Nanobody swaps against ComG operon protein 7

Target, ComG operon protein 7 from the Bacillus cereus group: MKLIEQKFLLDELLNQSITDIKKDLQQKEKEGTFFFQYEKGEASGNYVFENDLILVALQCTLKQEAFYTVSFRYRKKDGKIVDWIEG

Starting nanobody (VHH, 116 residues): QVQLQESGGGLVQAGGSLRLSCVASGRTSGLNSMVWFRQAPGKERKFVAAIFNRIISYAESVKGRFTISRDNAKNTVHLQMNSLKPEDTAVYYCHSIDPRGRADYWGKGTQVTVSS

The site lay mostly on the target's strands, combining hydrophobic side chains (F35, V48, L55, A57) with polar and acidic ones (E42, N46, E50, T69, S71). Target loops added E31 and I85 to G87. At the start, the binder's CDR2 rested F52 on the patch around target V48 and A57, while CDR3 reached target N46, F35 and E42. Numbering is sequential along each chain rather than by an antibody scheme, and residues are the binder's unless marked as the target's. All structures and binding effects here were computed, not measured.

Each trial was made on the current lead, initially the starting design.

1. S57->H in CDR2 was expected to give a weaker binder. Serine had packed against target E50 and hydrogen-bonded to it. The variant could not be placed reliably on the target, so loss of that bond was only a possible cause.

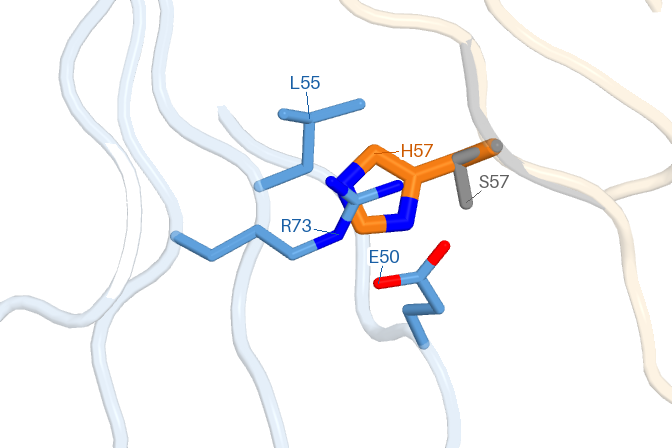
S57->H near target E50, L55 and R73, with the variant laid onto the earlier pose (old side chain gray, new one orange, target residues blue). In every panel, a dashed line is a polar contact in that particular model; the text follows the consensus of the predictions, so the two can differ.

2. Y58->D in CDR2 left expected binding about the same, and the swap was not kept. Tyrosine had only grazed target E50, and aspartate made no lasting contact. Packing of R54 on target I85 and of I55 on target F72 also disappeared, apparently at little cost.

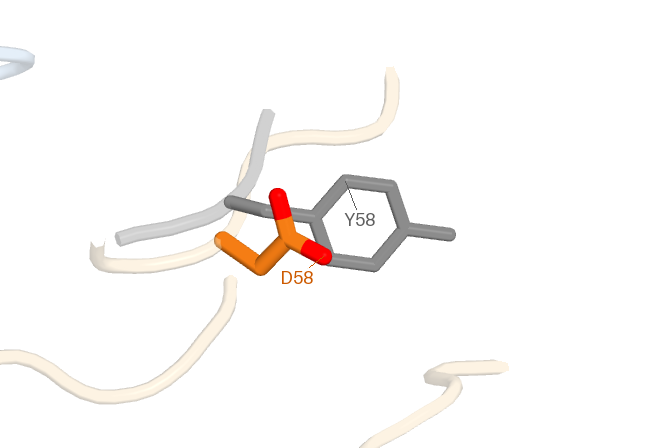
Y58->D, with no target residue close enough to be drawn.

3. N32->S in CDR1 and R102->V in CDR3 together made for a weaker predicted binder. N32 had rested on target T69, while R102 had lain against target F35 and formed a salt bridge with target E42. Valine cannot form that bridge, but the new pose was uncertain and the two effects could not be separated.

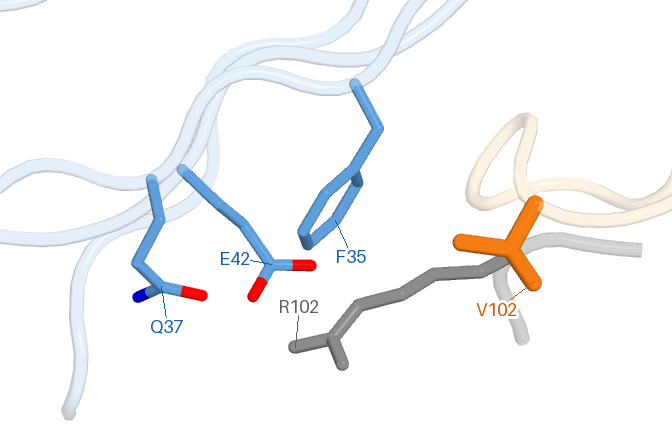
R102->V beside target F35, Q37 and E42.

4. With F52->W in CDR2, the design was expected to be a much weaker binder. Phenylalanine had fitted against target N46, Y47, V48, L55, V56 and A57. No dependable pose emerged for tryptophan, whose larger ring may have been too bulky for this patch.

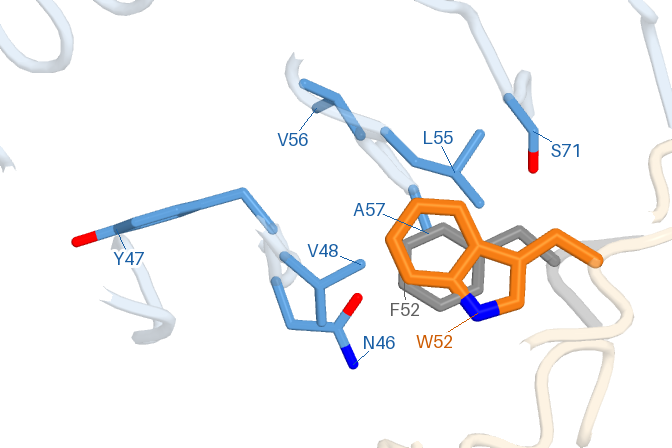
F52->W among target N46, Y47, V48, L55, V56, A57 and S71.

5. R102->K weakened predicted binding. Lysine preserved the packing on target F35 but lost the salt bridge to target E42. Positive charge alone seemed insufficient, perhaps because the bridge needed arginine's longer reach and broad guanidinium group.

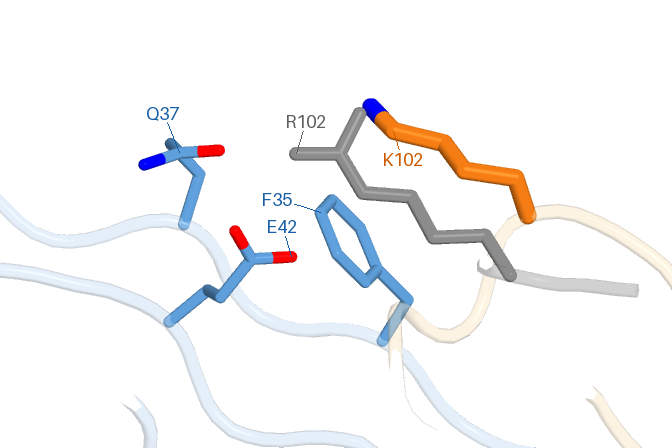
R102->K beside target F35, Q37 and E42.

6. A much weaker binder was expected from the CDR3 pair I97->Q and R100->S. Isoleucine had packed against target G45 and N46, and arginine against target Q59. Making one polar and the other short may have undone that packing, but the variant's placement was too uncertain to tell, and neither swap was tried alone.

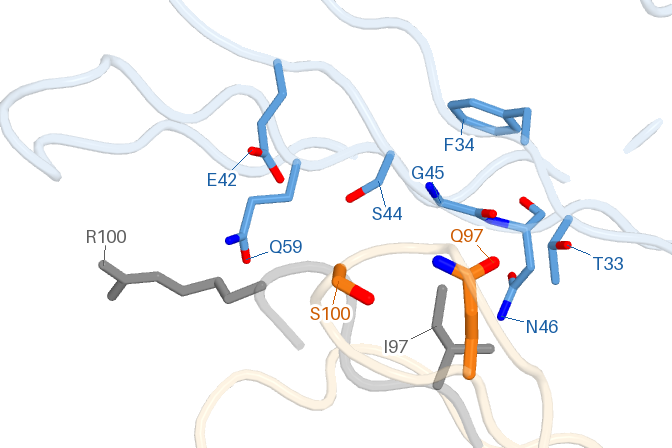
I97->Q and R100->S near target S44, G45, N46 and Q59.

7. R102->I was expected to yield a weaker binder. Isoleucine held neither of arginine's partners, target F35 and E42, and P99 stopped packing on target Q59. Together with the lysine result, this suggested that the starting pose relied on arginine to supply both packing and a charge pair.

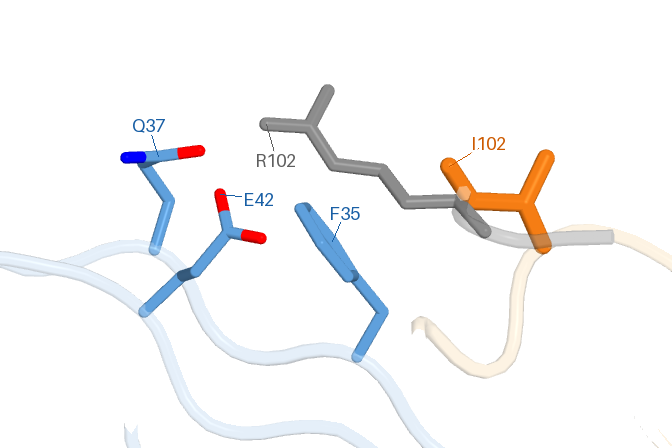
R102->I beside target F35, Q37 and E42.

8. After D98->S in CDR3, predicted binding was essentially unchanged, and the starting design remained the current lead. Neither side chain touched the target steadily. Nearby, P99 traded its packing on target Q59 for a backbone hydrogen bond, and R100 gained a backbone bond to target S44, without evident benefit.

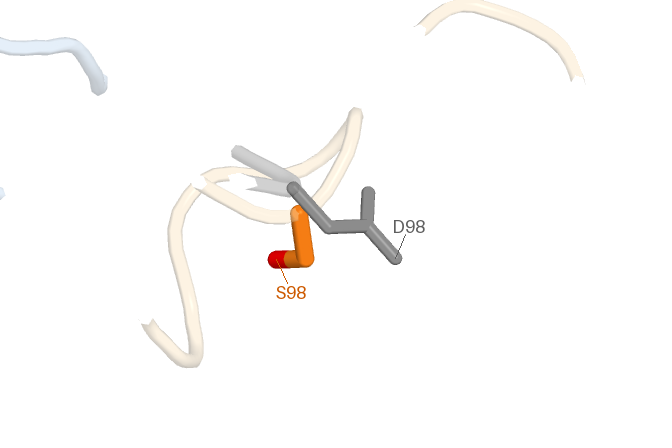
D98->S, with no target residue near enough to be shown.

9. S57->H with I97->V was expected to make a stronger binder, and this became the current lead. The pose shifted. Where serine had bonded to target E50, H57 packed on target L55 and S71 and hydrogen-bonded to the latter. V97 kept the contact with target N46 and exchanged target G45 for T33.

   The framework also gained contacts: F37 met target V48, F47 met target E50, and R45 formed a salt bridge with target E31. F52 left target N46, V48 and L55 and now lay on target A57, L58 and T69. Since S57->H alone had been unfavorable, the smaller valine may have allowed a pose that suited histidine, though I97->V was never tried by itself.

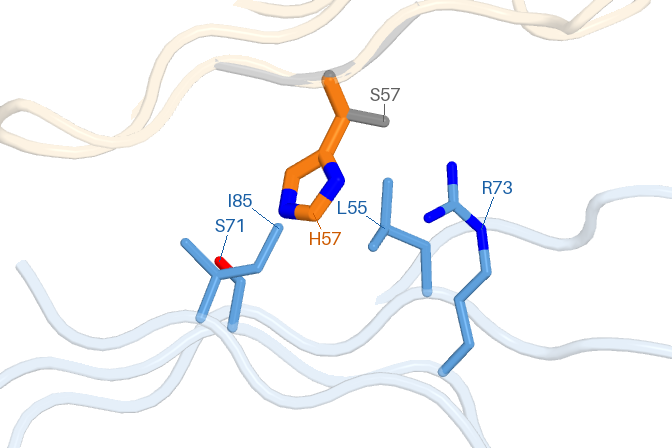
S57->H near target L55, S71, R73 and I85, with the old binder laid onto the new pose.

10. Combining I55->V and H57->L in CDR2 gave a much weaker predicted binder. I55 had spanned target V70, S71 and I85 to G87, whereas valine touched only target S71. Leucine stayed on target L55 but could not supply histidine's hydrogen bond. The pose moved again, and R45 lost its bridge to target E31 while F52 left target L58 and T69. This trial alone could not divide the cost between the swaps.

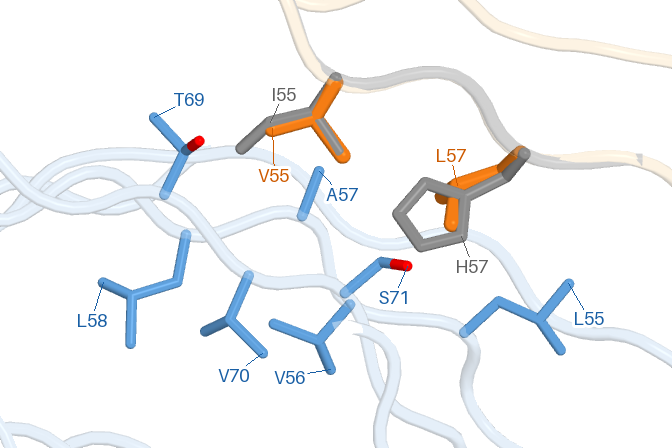
I55->V and H57->L near target L55, A57, T69 and S71, with the old binder laid onto the new pose.

11. R100->Y was expected to be a weaker binder than the current lead. In the lead's pose, R100 had the role first played by R102, packing on target F35 and pairing with target E42. Tyrosine kept the packing but not the salt bridge, the likely source of the loss. G101 gained a backbone hydrogen bond to target T33, and F52 lost touch with target T69.

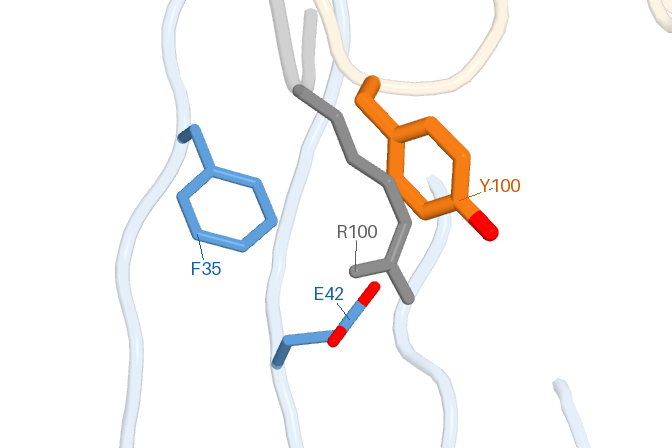
R100->Y beside target F35 and E42.

12. S33->T in CDR1 plus F52->L left the design a far weaker binder by prediction. Serine's hydrogen bond to target N46 gave way to glancing contacts. Leucine packed on target L55 and A57 in place of target A57, L58 and T69, and made a backbone hydrogen bond to target S71. N53 also lost its bond to target T69. Either swap, or both, could have been responsible.

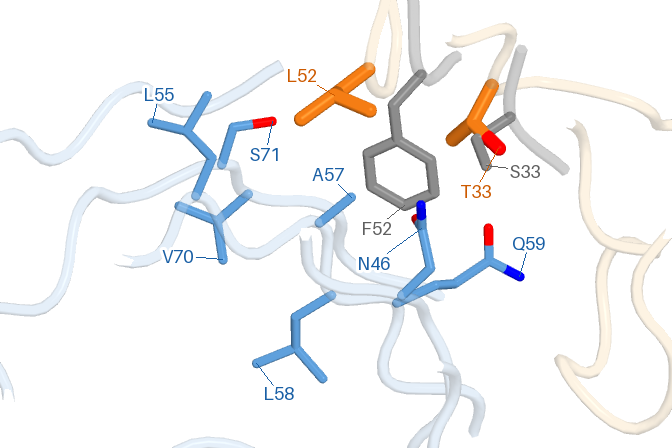
S33->T and F52->L near target N46, L55, A57, L58 and S71.

13. For V97->L, the expectation was a much weaker binder. Leucine touched target T33 and N46 just as valine had, so the contacts did not explain the drop. One possibility was that this pose left room only for a compact side chain.

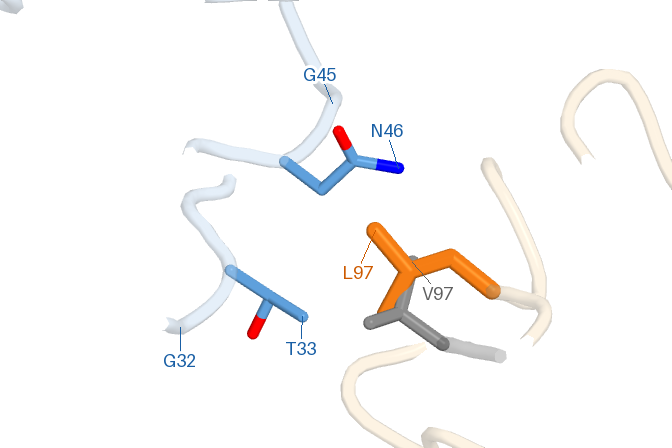
V97->L beside target G32, T33, G45 and N46.

14. R100->I produced a weaker predicted binder. Isoleucine still lay against target F35 but had no charge to pair with target E42. As with tyrosine, hydrophobic contact seemed unable to replace the salt bridge.

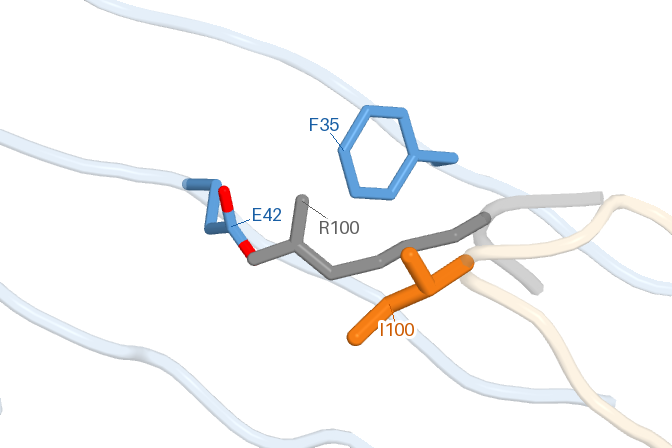
R100->I beside target F35 and E42.

15. With I55->Y, a weaker binder was expected. Tyrosine retained isoleucine's packing partners and added hydrogen bonds to the backbone of target T69 and G87. However, N53 lost its own bond to target T69, and F52 moved from target L58 and T69 toward target L55 and V56. The large ring may have disturbed its neighbors more than its new bonds repaid.

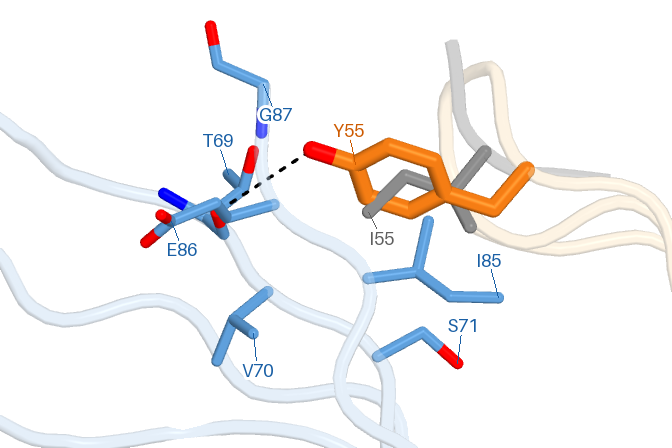
I55->Y among target T69, V70, S71, I85, E86 and G87.

16. I55->V alone was expected to be a stronger binder and became the current lead. Valine kept target I85 and G87 while giving up target V70, S71 and E86, and F52 exchanged target L58 and T69 for target L55. The smaller side chain may have let CDR2 settle more comfortably. The result also pointed to H57->L, alone or in combination, as the liability in trial 10.

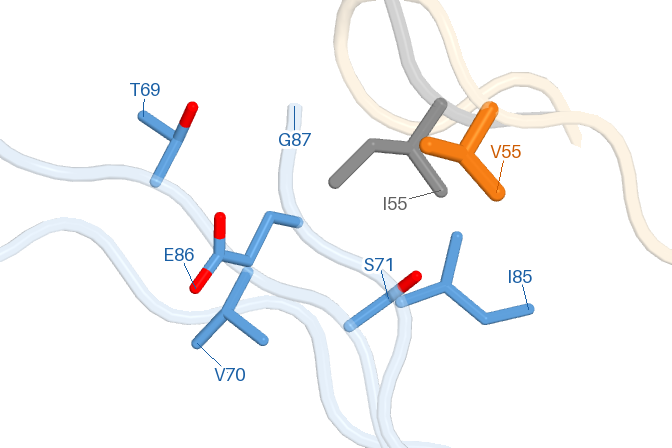
I55->V among target T69, V70, S71, I85, E86 and G87.

17. V35->A in CDR1 made the design a weaker predicted binder. Valine had packed against target V48, and alanine had no steady contact. Its single methyl group was probably too short to reach that hydrophobic partner.

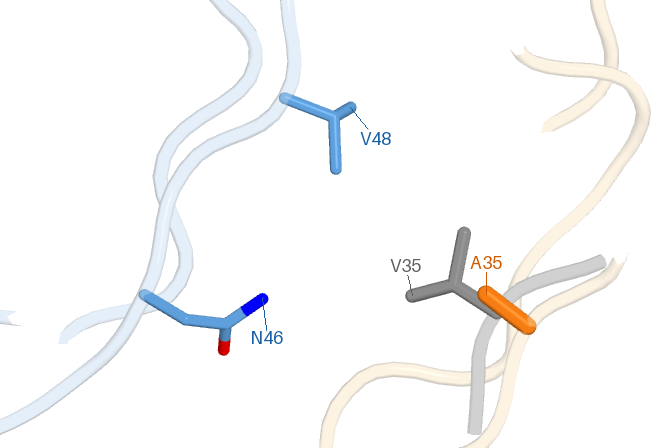
V35->A near target N46 and V48.

18. N53->M in CDR2 was expected to weaken binding. Asparagine had hydrogen-bonded to target T69 and touched target G87, while methionine only packed on target T69. The bond from S33 to target N46 and the bridge from R45 to target E31 also vanished, suggesting that the longer side chain unsettled the wider interface.

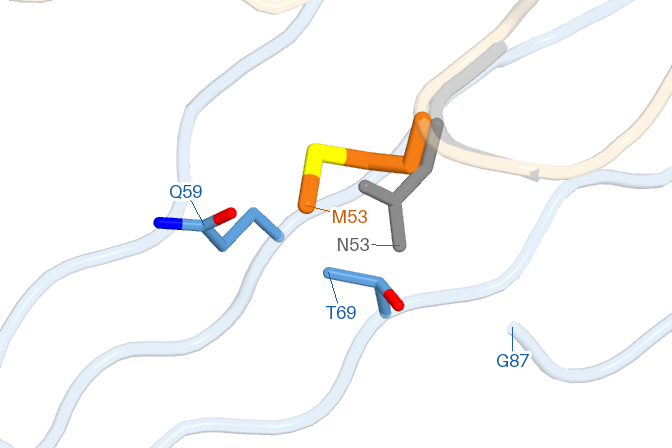
N53->M near target Q59, T69 and G87.

19. D104->E in CDR3 gave a stronger expected binder and was kept. Aspartate had only brushed target T33, whereas the longer glutamate packed on target G32. That reach may have helped, but the new carboxylate sat near the like charge of target E31, and N53 lost its hydrogen bond to target T69. The contacts explained the gain only in part.

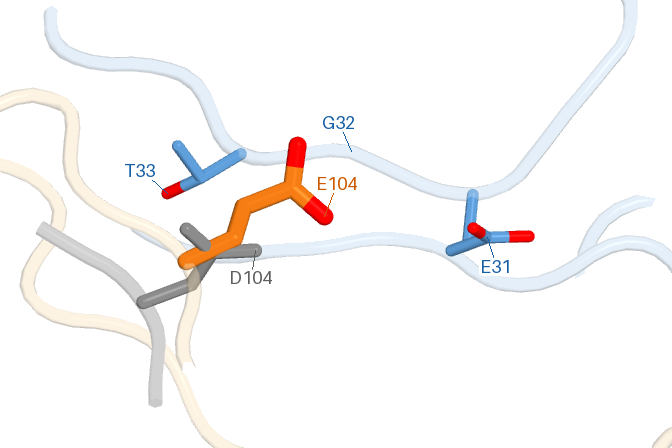
D104->E beside target E31, G32 and T33.

The best design came from trial 19 and carried I55->V, S57->H, I97->V and D104->E. It was expected to be a much stronger binder than the start, and its interface was modelled with confidence.

Final design: QVQLQESGGGLVQAGGSLRLSCVASGRTSGLNSMVWFRQAPGKERKFVAAIFNRVIHYAESVKGRFTISRDNAKNTVHLQMNSLKPEDTAVYYCHSVDPRGRAEYWGKGTQVTVSS

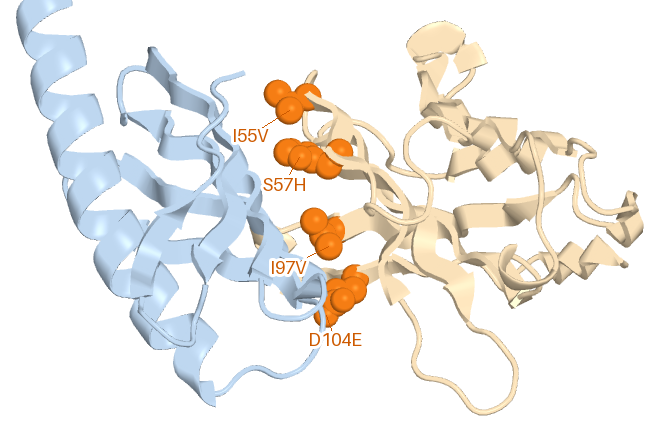
The whole final complex, with the target pale blue, the binder pale orange and the side chains that differ from the start as orange spheres.

Against this target, the predictions favored compact hydrophobic side chains at several binder positions: V35 on target V48, V55 on target I85 and G87, and V97 on target T33 and N46. Aromatic rings supplied further packing, with F52 on target L55 and A57 and framework F37 and F47 around target V48, although the framework was never varied.

The favored polar contacts were S33 bonding to target N46 and H57 bonding to target S71 and R73, with histidine favored only alongside V97. Asparagine was preferred to methionine at 53, beside target T69, and glutamate to aspartate at 104. In both the starting and shifted poses, the predictions favored a CDR3 arginine that lay on target F35 and paired with target E42, first R102 and later R100. R45 added a salt bridge to target E31.

The swaps to avoid, by these predictions, were those that replaced that CDR3 arginine, shortened V35, or put tryptophan at 52, tyrosine at 55 or leucine at 97.